The target is the ribonuclease P protein component from Poribacteria bacterium.

Target sequence: MKYEKIRRGWQFEKVYKEGSKYSDDLFVLYALPNNTKEVRIGLTVTKKIGKSVQRNRIKRLIREAIRLTDGILPGNDIVVVARKSSAKLKCYQVKNSLNQLLRRAKLIET

Starting nanobody, numbered sequentially along the chain: QVQLVESGGGLVQVGGSLRLSCVVSGSVSNIYAIGWYRQAPGKRREMVADIRKSGRIFYAGSVKGRFTISRDNAKKTSYLQMNNVKPEDTGVYYCRLLASDVYWGQGTQVTVSS

All structures and binding effects here are computed estimates, which only experiments could confirm.

## Round 1: Position 58

Changing the binder's phenylalanine 58 to alanine decreases predicted affinity. In the parent sequence, this CDR2 ring lies against target Lys106 and Glu109, whose side chains offer nonpolar carbons beneath their charged tips. A methyl group probably cannot cover that surface, and the variant has no reliable modelled placement.

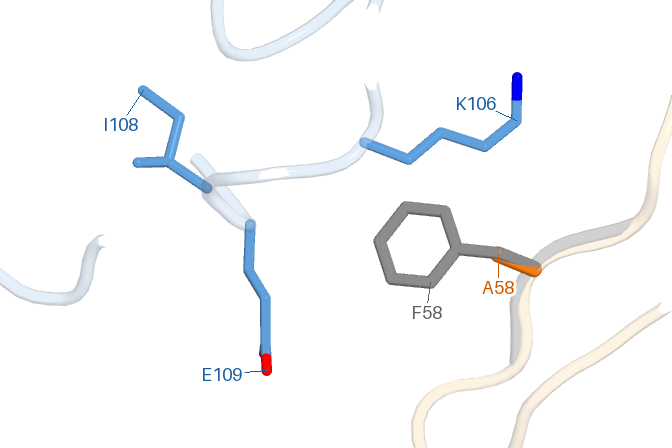
Phenylalanine 58 to alanine, overlaid on the parent pose near target Lys106 and Glu109, with the old side chain gray, the new one orange and target residues blue. Each close-up shows one of several predicted models, with close polar atoms joined by dashes; the text counts only contacts that most of the models share.

## Round 2: Positions 33, 54 and 58

Alanine 33 to threonine, serine 54 to threonine and phenylalanine 58 to tyrosine together score below the parent sequence. Ala33 in CDR1 only grazes target Leu73, while in CDR2 Ser54 hydrogen-bonds to Glu109 and Phe58 covers Lys106 and Glu109. Each substitution adds a little bulk, and two add hydroxyls that may lack partners. The resulting complex is too uncertain to show which is responsible.

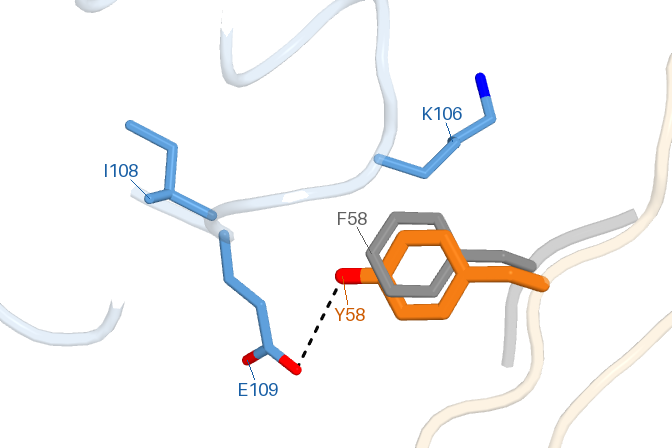
Phenylalanine 58 to tyrosine beside target Lys106, Ile108 and Glu109.

## Round 3: Positions 52, 56 and 59

With arginine 52 to glutamate, arginine 56 to glutamine and tyrosine 59 to aspartate, all in CDR2, the binder is predicted to bind more weakly. Arg52 normally rests against target Leu73 and Glu109 and donates a hydrogen bond to the Lys106 backbone. Arg56 bonds to the Glu109 backbone, and Tyr59 just brushes Lys106. Removing two positive charges and adding two negative ones near a glutamate plausibly causes repulsion, but no dependable structure emerges to support this.

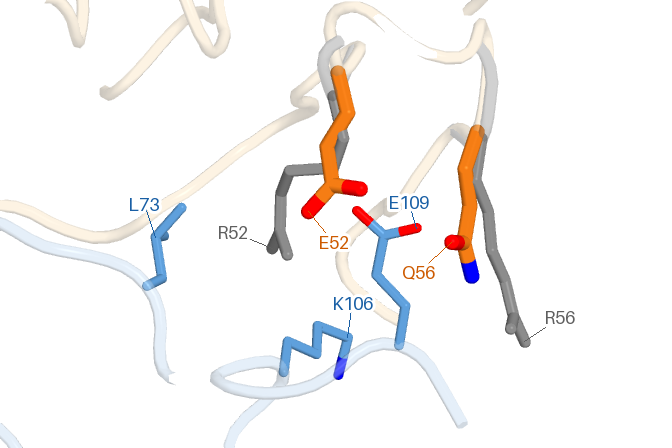
Arginine 52 to glutamate and arginine 56 to glutamine, overlaid on the parent pose near target Leu73, Lys106 and Glu109.

## Round 4: Position 98

Leucine 98 to valine, in CDR3, brings a large increase in predicted affinity. Leucine touches target Leu73 and Pro74, whereas the shorter valine keeps only Pro74. The new contacts appear nearby, where binder Arg96 now lies against target Pro33 and hydrogen-bonds to the Asn34 backbone. A smaller hydrophobic side chain may let CDR3 settle closer to the target, which illustrates why a substitution should be judged across the whole interface. This variant becomes the parent sequence.

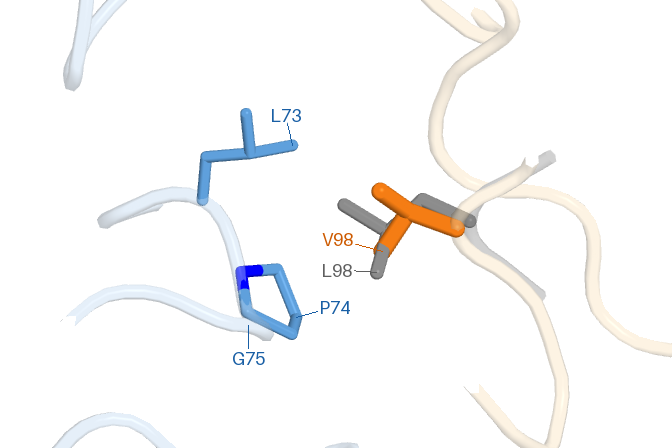
Leucine 98 to valine beside target Leu73, Pro74 and Gly75.

## Round 5: Position 56

The calculation favors arginine 56 to asparagine. In the parent's CDR2, the arginine leans on target Glu109 and bonds to its backbone, while asparagine hydrogen-bonds to its side chain. A short amide can donate to a carboxylate with less flexibility to give up than arginine, which may explain the gain. A positive charge is apparently unnecessary here, and Asn56 is carried forward.

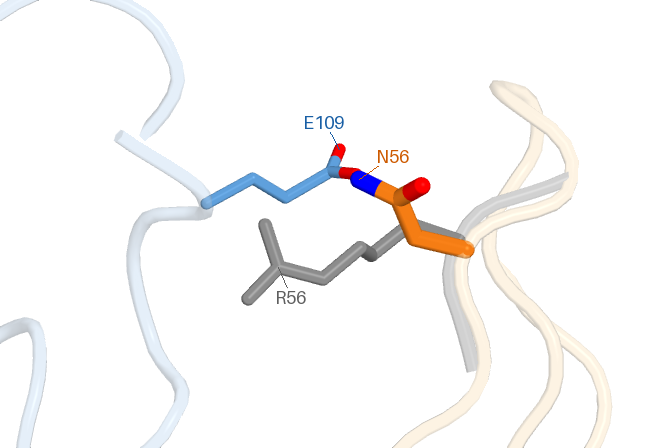
Arginine 56 to asparagine beside target Glu109.

## Round 6: Positions 33, 101 and 102

Combining alanine 33 to valine, aspartate 101 to serine and valine 102 to threonine gives what is expected to be a much stronger binder. Val33 packs against target Leu73, which alanine hardly reached. In CDR3, Val102 lay against target Asn35 and Thr36. Threonine has nearly the same shape and keeps the Asn35 contact, but it carries a hydroxyl and hydrogen-bonds to the backbone of Asn34 and Thr36. Ser101, like the aspartate before it, only skims that loop.

Elsewhere, binder Val98 gains contact with target Lys37, and framework Met47 loses contact with Lys106. The added packing and hydrogen bonds are both plausible causes, though no substitution can be credited alone. All three enter the parent sequence.

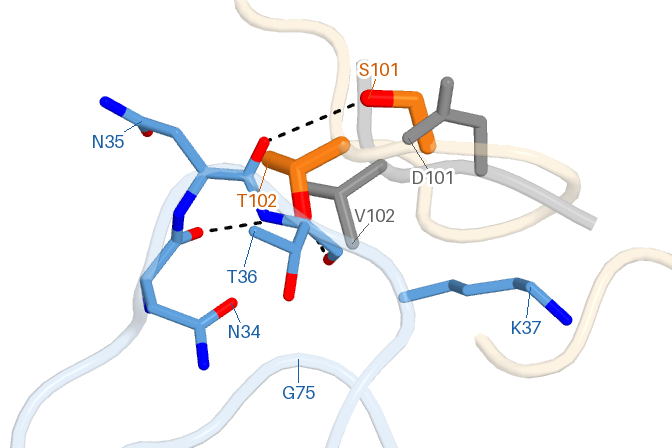
Valine 102 to threonine and aspartate 101 to serine beside target Asn34, Asn35, Thr36 and Lys37.

## Round 7: Position 52

Predicted affinity decreases sharply when arginine 52 is changed to methionine. Methionine is long and flexible enough that it might imitate arginine's packing against target Leu73 and Glu109. However, it has no positive charge and cannot donate the hydrogen bond to the Lys106 backbone. The binder no longer finds a convincing position, suggesting that nonpolar bulk is insufficient at this site.

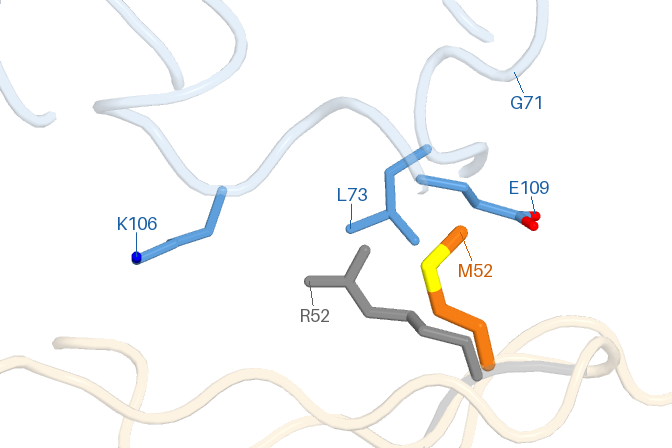
Arginine 52 to methionine near target Leu73, Lys106 and Glu109.

## Round 8: Positions 52, 101 and 102

Arginine 52 to tyrosine, serine 101 to threonine and threonine 102 to alanine are jointly disfavored by the calculation. The nanobody docks differently. Tyr52 lies against target Leu26 and bonds to the Gln93 backbone, while binder Ala102 meets target Lys88 and Thr101 barely reaches it. These contacts replace those of Arg52 around Lys106 and those of Thr102 with the Asn34 loop, and seem not to compensate for them.

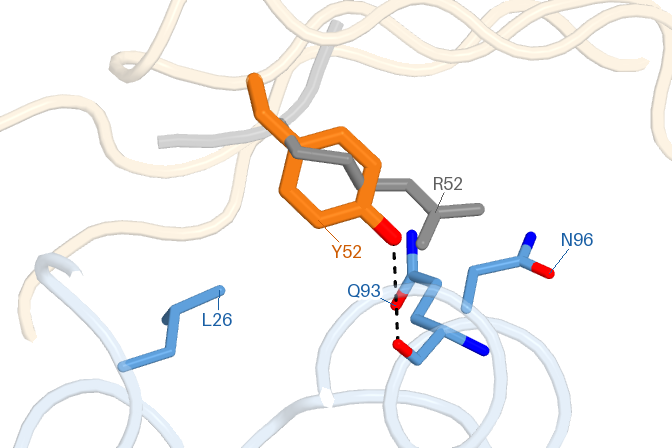
Arginine 52 to tyrosine near target Leu26, Gln93 and Asn96, with the parent overlaid on the variant's pose.

## Round 9: Positions 31, 52 and 102

A variant carrying isoleucine 31 to leucine, arginine 52 to leucine and threonine 102 to valine scores far below the parent sequence. Ile31 in CDR1 has no consistent target contact to lose. The other two substitutions remove the side-chain groups able to bond to the target backbone, at Lys106 for Arg52 and at Asn34 and Thr36 for Thr102. Weakening two separate anchors could account for the result, although the modelled complex is too unreliable to tell.

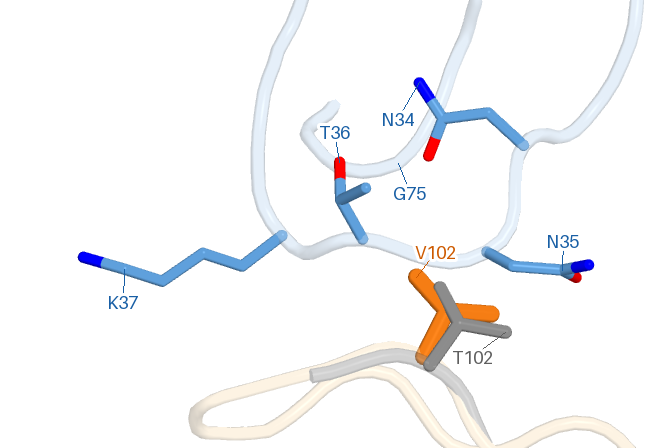
Threonine 102 to valine, overlaid on the parent pose near target Asn34, Asn35 and Thr36.

## Round 10: Positions 52, 59 and 102

Arginine 52 to glutamine, tyrosine 59 to valine and threonine 102 to isoleucine yield a design predicted to bind far more weakly. Glutamine can donate hydrogen bonds, but it is neutral and may be too short to reach the target's Lys106 backbone. Isoleucine puts a larger, nonpolar group where Thr102 meets backbone atoms, while Tyr59 had little contact to give up. With no trustworthy pose, the three effects remain entangled.

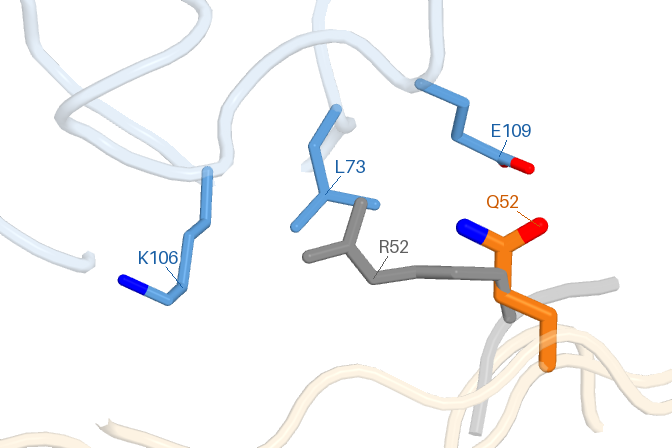
Arginine 52 to glutamine, overlaid on the parent pose near target Leu73, Lys106 and Glu109.

## Round 11: Position 52

On its own, arginine 52 to tyrosine is strongly disfavored by the calculation. As in round 8, the binder shifts so that Tyr52 touches target Leu26 and bonds to the Gln93 backbone. This substitution is therefore enough to change the modelled pose, perhaps because a rigid ring cannot follow arginine's path between Leu73 and Glu109. The contacts do not explain why the penalty was smaller in round 8.

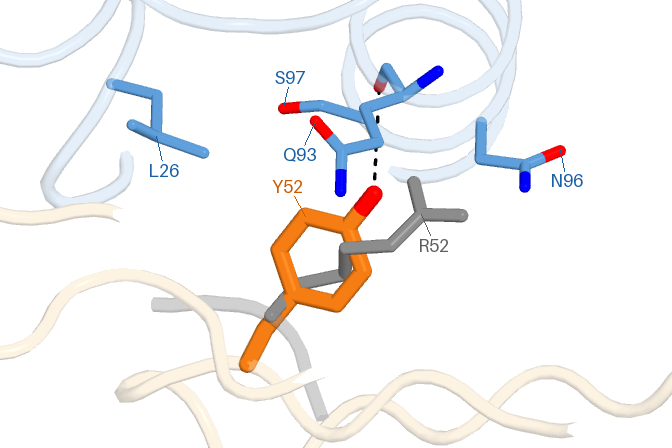
Arginine 52 to tyrosine near target Leu26, Gln93 and Ser97, with the parent overlaid on the variant's pose.

## Round 12: Positions 54, 58 and 100

Introducing serine 54 to glutamate, phenylalanine 58 to tyrosine and serine 100 to proline produces a steep decrease in predicted affinity. Glu54 puts a negative charge where serine bonded to target Glu109, and Tyr58 adds a hydroxyl to the ring covering Lys106 and Glu109. Ser100 scarcely touches Lys37, but proline could distort the CDR3 backbone. Any of these might contribute, and the variant cannot be placed with confidence.

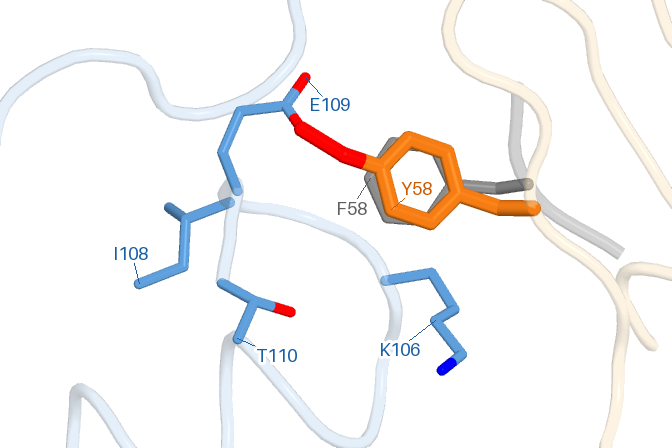
Phenylalanine 58 to tyrosine near target Lys106, Glu109 and Thr110.

## Round 13: Position 101

Serine 101 to glycine leaves predicted affinity essentially unchanged. Serine makes only glancing contact with target Asn35, Thr36 and Lys37, and glycine still skims the last two. The side chain seems to contribute little, and the parent sequence keeps Ser101.

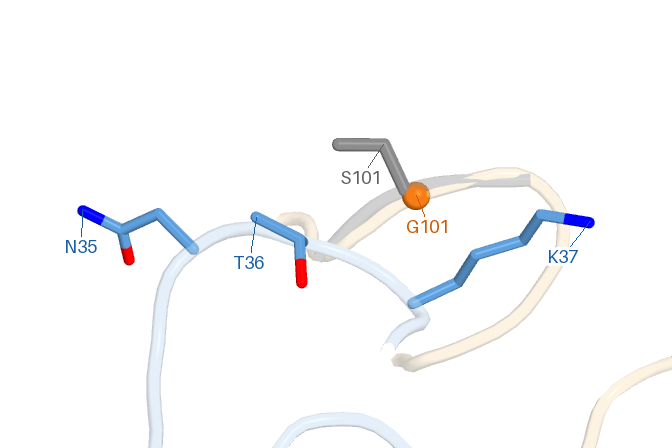
Serine 101 to glycine beside target Asn35, Thr36 and Lys37.

## Round 14: Position 28

With valine 28 to isoleucine, the binder scores about level with the parent sequence. Neither residue at this CDR1 position makes a lasting contact with the target, so the extra carbon probably has nothing to pack against. Val28 stays.

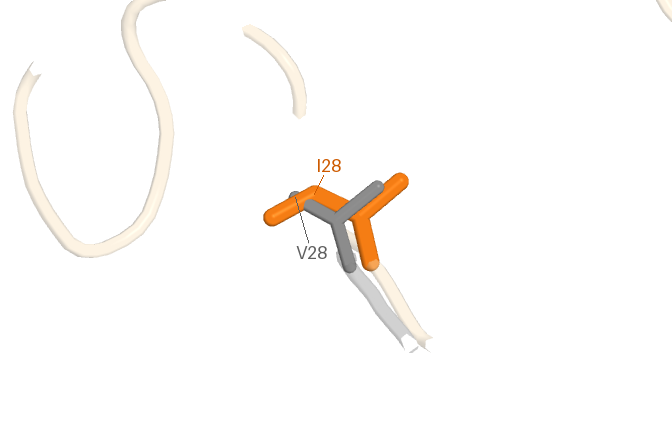
Valine 28 to isoleucine, with no target residue near enough to be drawn.

## Round 15: Position 101

Serine 101 to arginine is expected to bind about as tightly as the parent sequence. Despite its size and charge, arginine only brushes target Asn35, Thr36 and Lys37, just as serine does. Together with the glycine result, this suggests a tolerant position at the edge of the interface. Ser101 is retained.

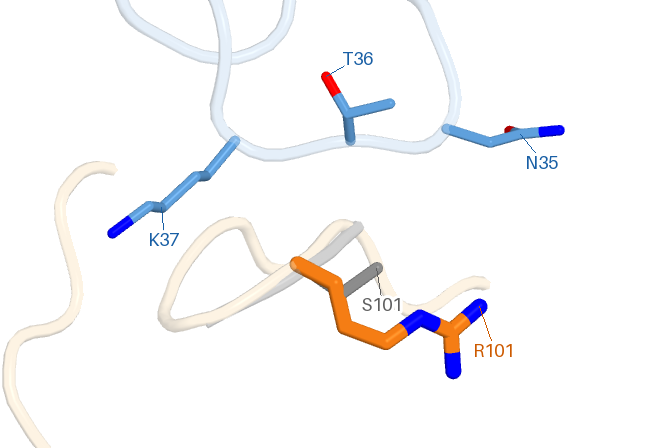
Serine 101 to arginine beside target Asn35, Thr36 and Lys37.

## Round 16: Positions 33, 52 and 100

Valine 33 to threonine, arginine 52 to lysine and serine 100 to isoleucine make what is expected to be a much weaker binder. Threonine brings a hydroxyl to the nonpolar contact with target Leu73. Lysine keeps the charge at position 52 but lacks arginine's broad, flat hydrogen-bonding group, and isoleucine adds bulk near target Lys37. No credible pose results. Charge alone may not suffice at position 52, but the accompanying substitutions leave that unsettled.

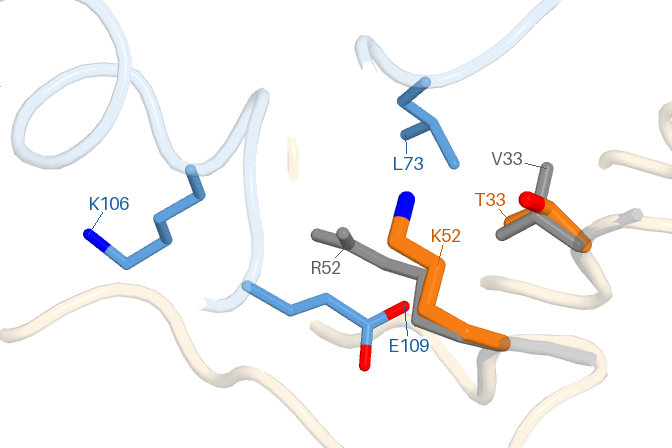
Arginine 52 to lysine and valine 33 to threonine, overlaid on the parent pose near target Leu73, Lys106 and Glu109.

## The resulting design

The best design is the parent sequence from round 6, with Val33, Asn56, Val98, Ser101 and Thr102. It is predicted to bind far more tightly than the starting nanobody, and its interface is modelled with confidence.

Final sequence: QVQLVESGGGLVQVGGSLRLSCVVSGSVSNIYVIGWYRQAPGKRREMVADIRKSGNIFYAGSVKGRFTISRDNAKKTSYLQMNNVKPEDTGVYYCRLVASSTYWGQGTQVTVSS

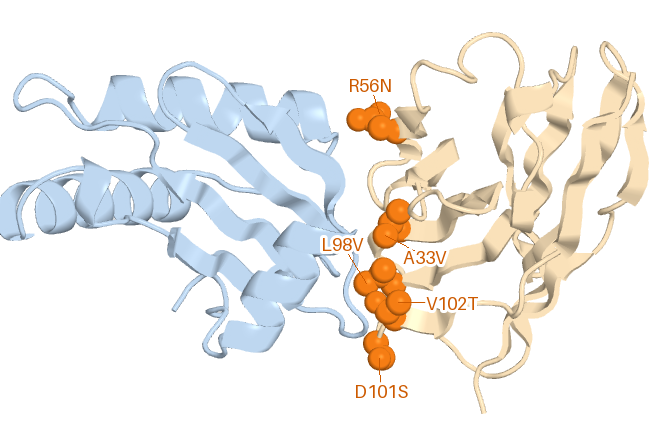
The final complex, with the target pale blue, the binder pale orange and side chains that differ from the start as orange spheres.

## What the target asks of a binder

Around target Lys106 and Glu109, the predictions favor a CDR2 that combines packing with hydrogen bonding. Arg52 has the clearest support, since every variant replacing it scores lower, including methionine and tyrosine tried singly. Phe58 supplies a broad nonpolar face, and the short polar Ser54 and Asn56 bond to Glu109.

Against target Leu73 and Pro74, the favored design uses compact hydrophobic residues, Val33 and Val98, alongside Tyr32. The target stretch from Pro33 to Thr36 suits hydrogen-bonding partners, supplied by binder Arg96, Thr102 and Trp104, with Arg96, Trp104 and Tyr37 also packing against Pro33. Framework Arg44 adds a bond to target Ser20. Positions 28 and 101 are indifferent to the single substitutions tried.

The predictions argue against replacing Arg52, shrinking Phe58 to alanine or restoring the bulkier leucine at position 98. More tentatively, because the evidence comes from combined substitutions, they discourage acidic residues near target Glu109 and nonpolar residues at binder position 102.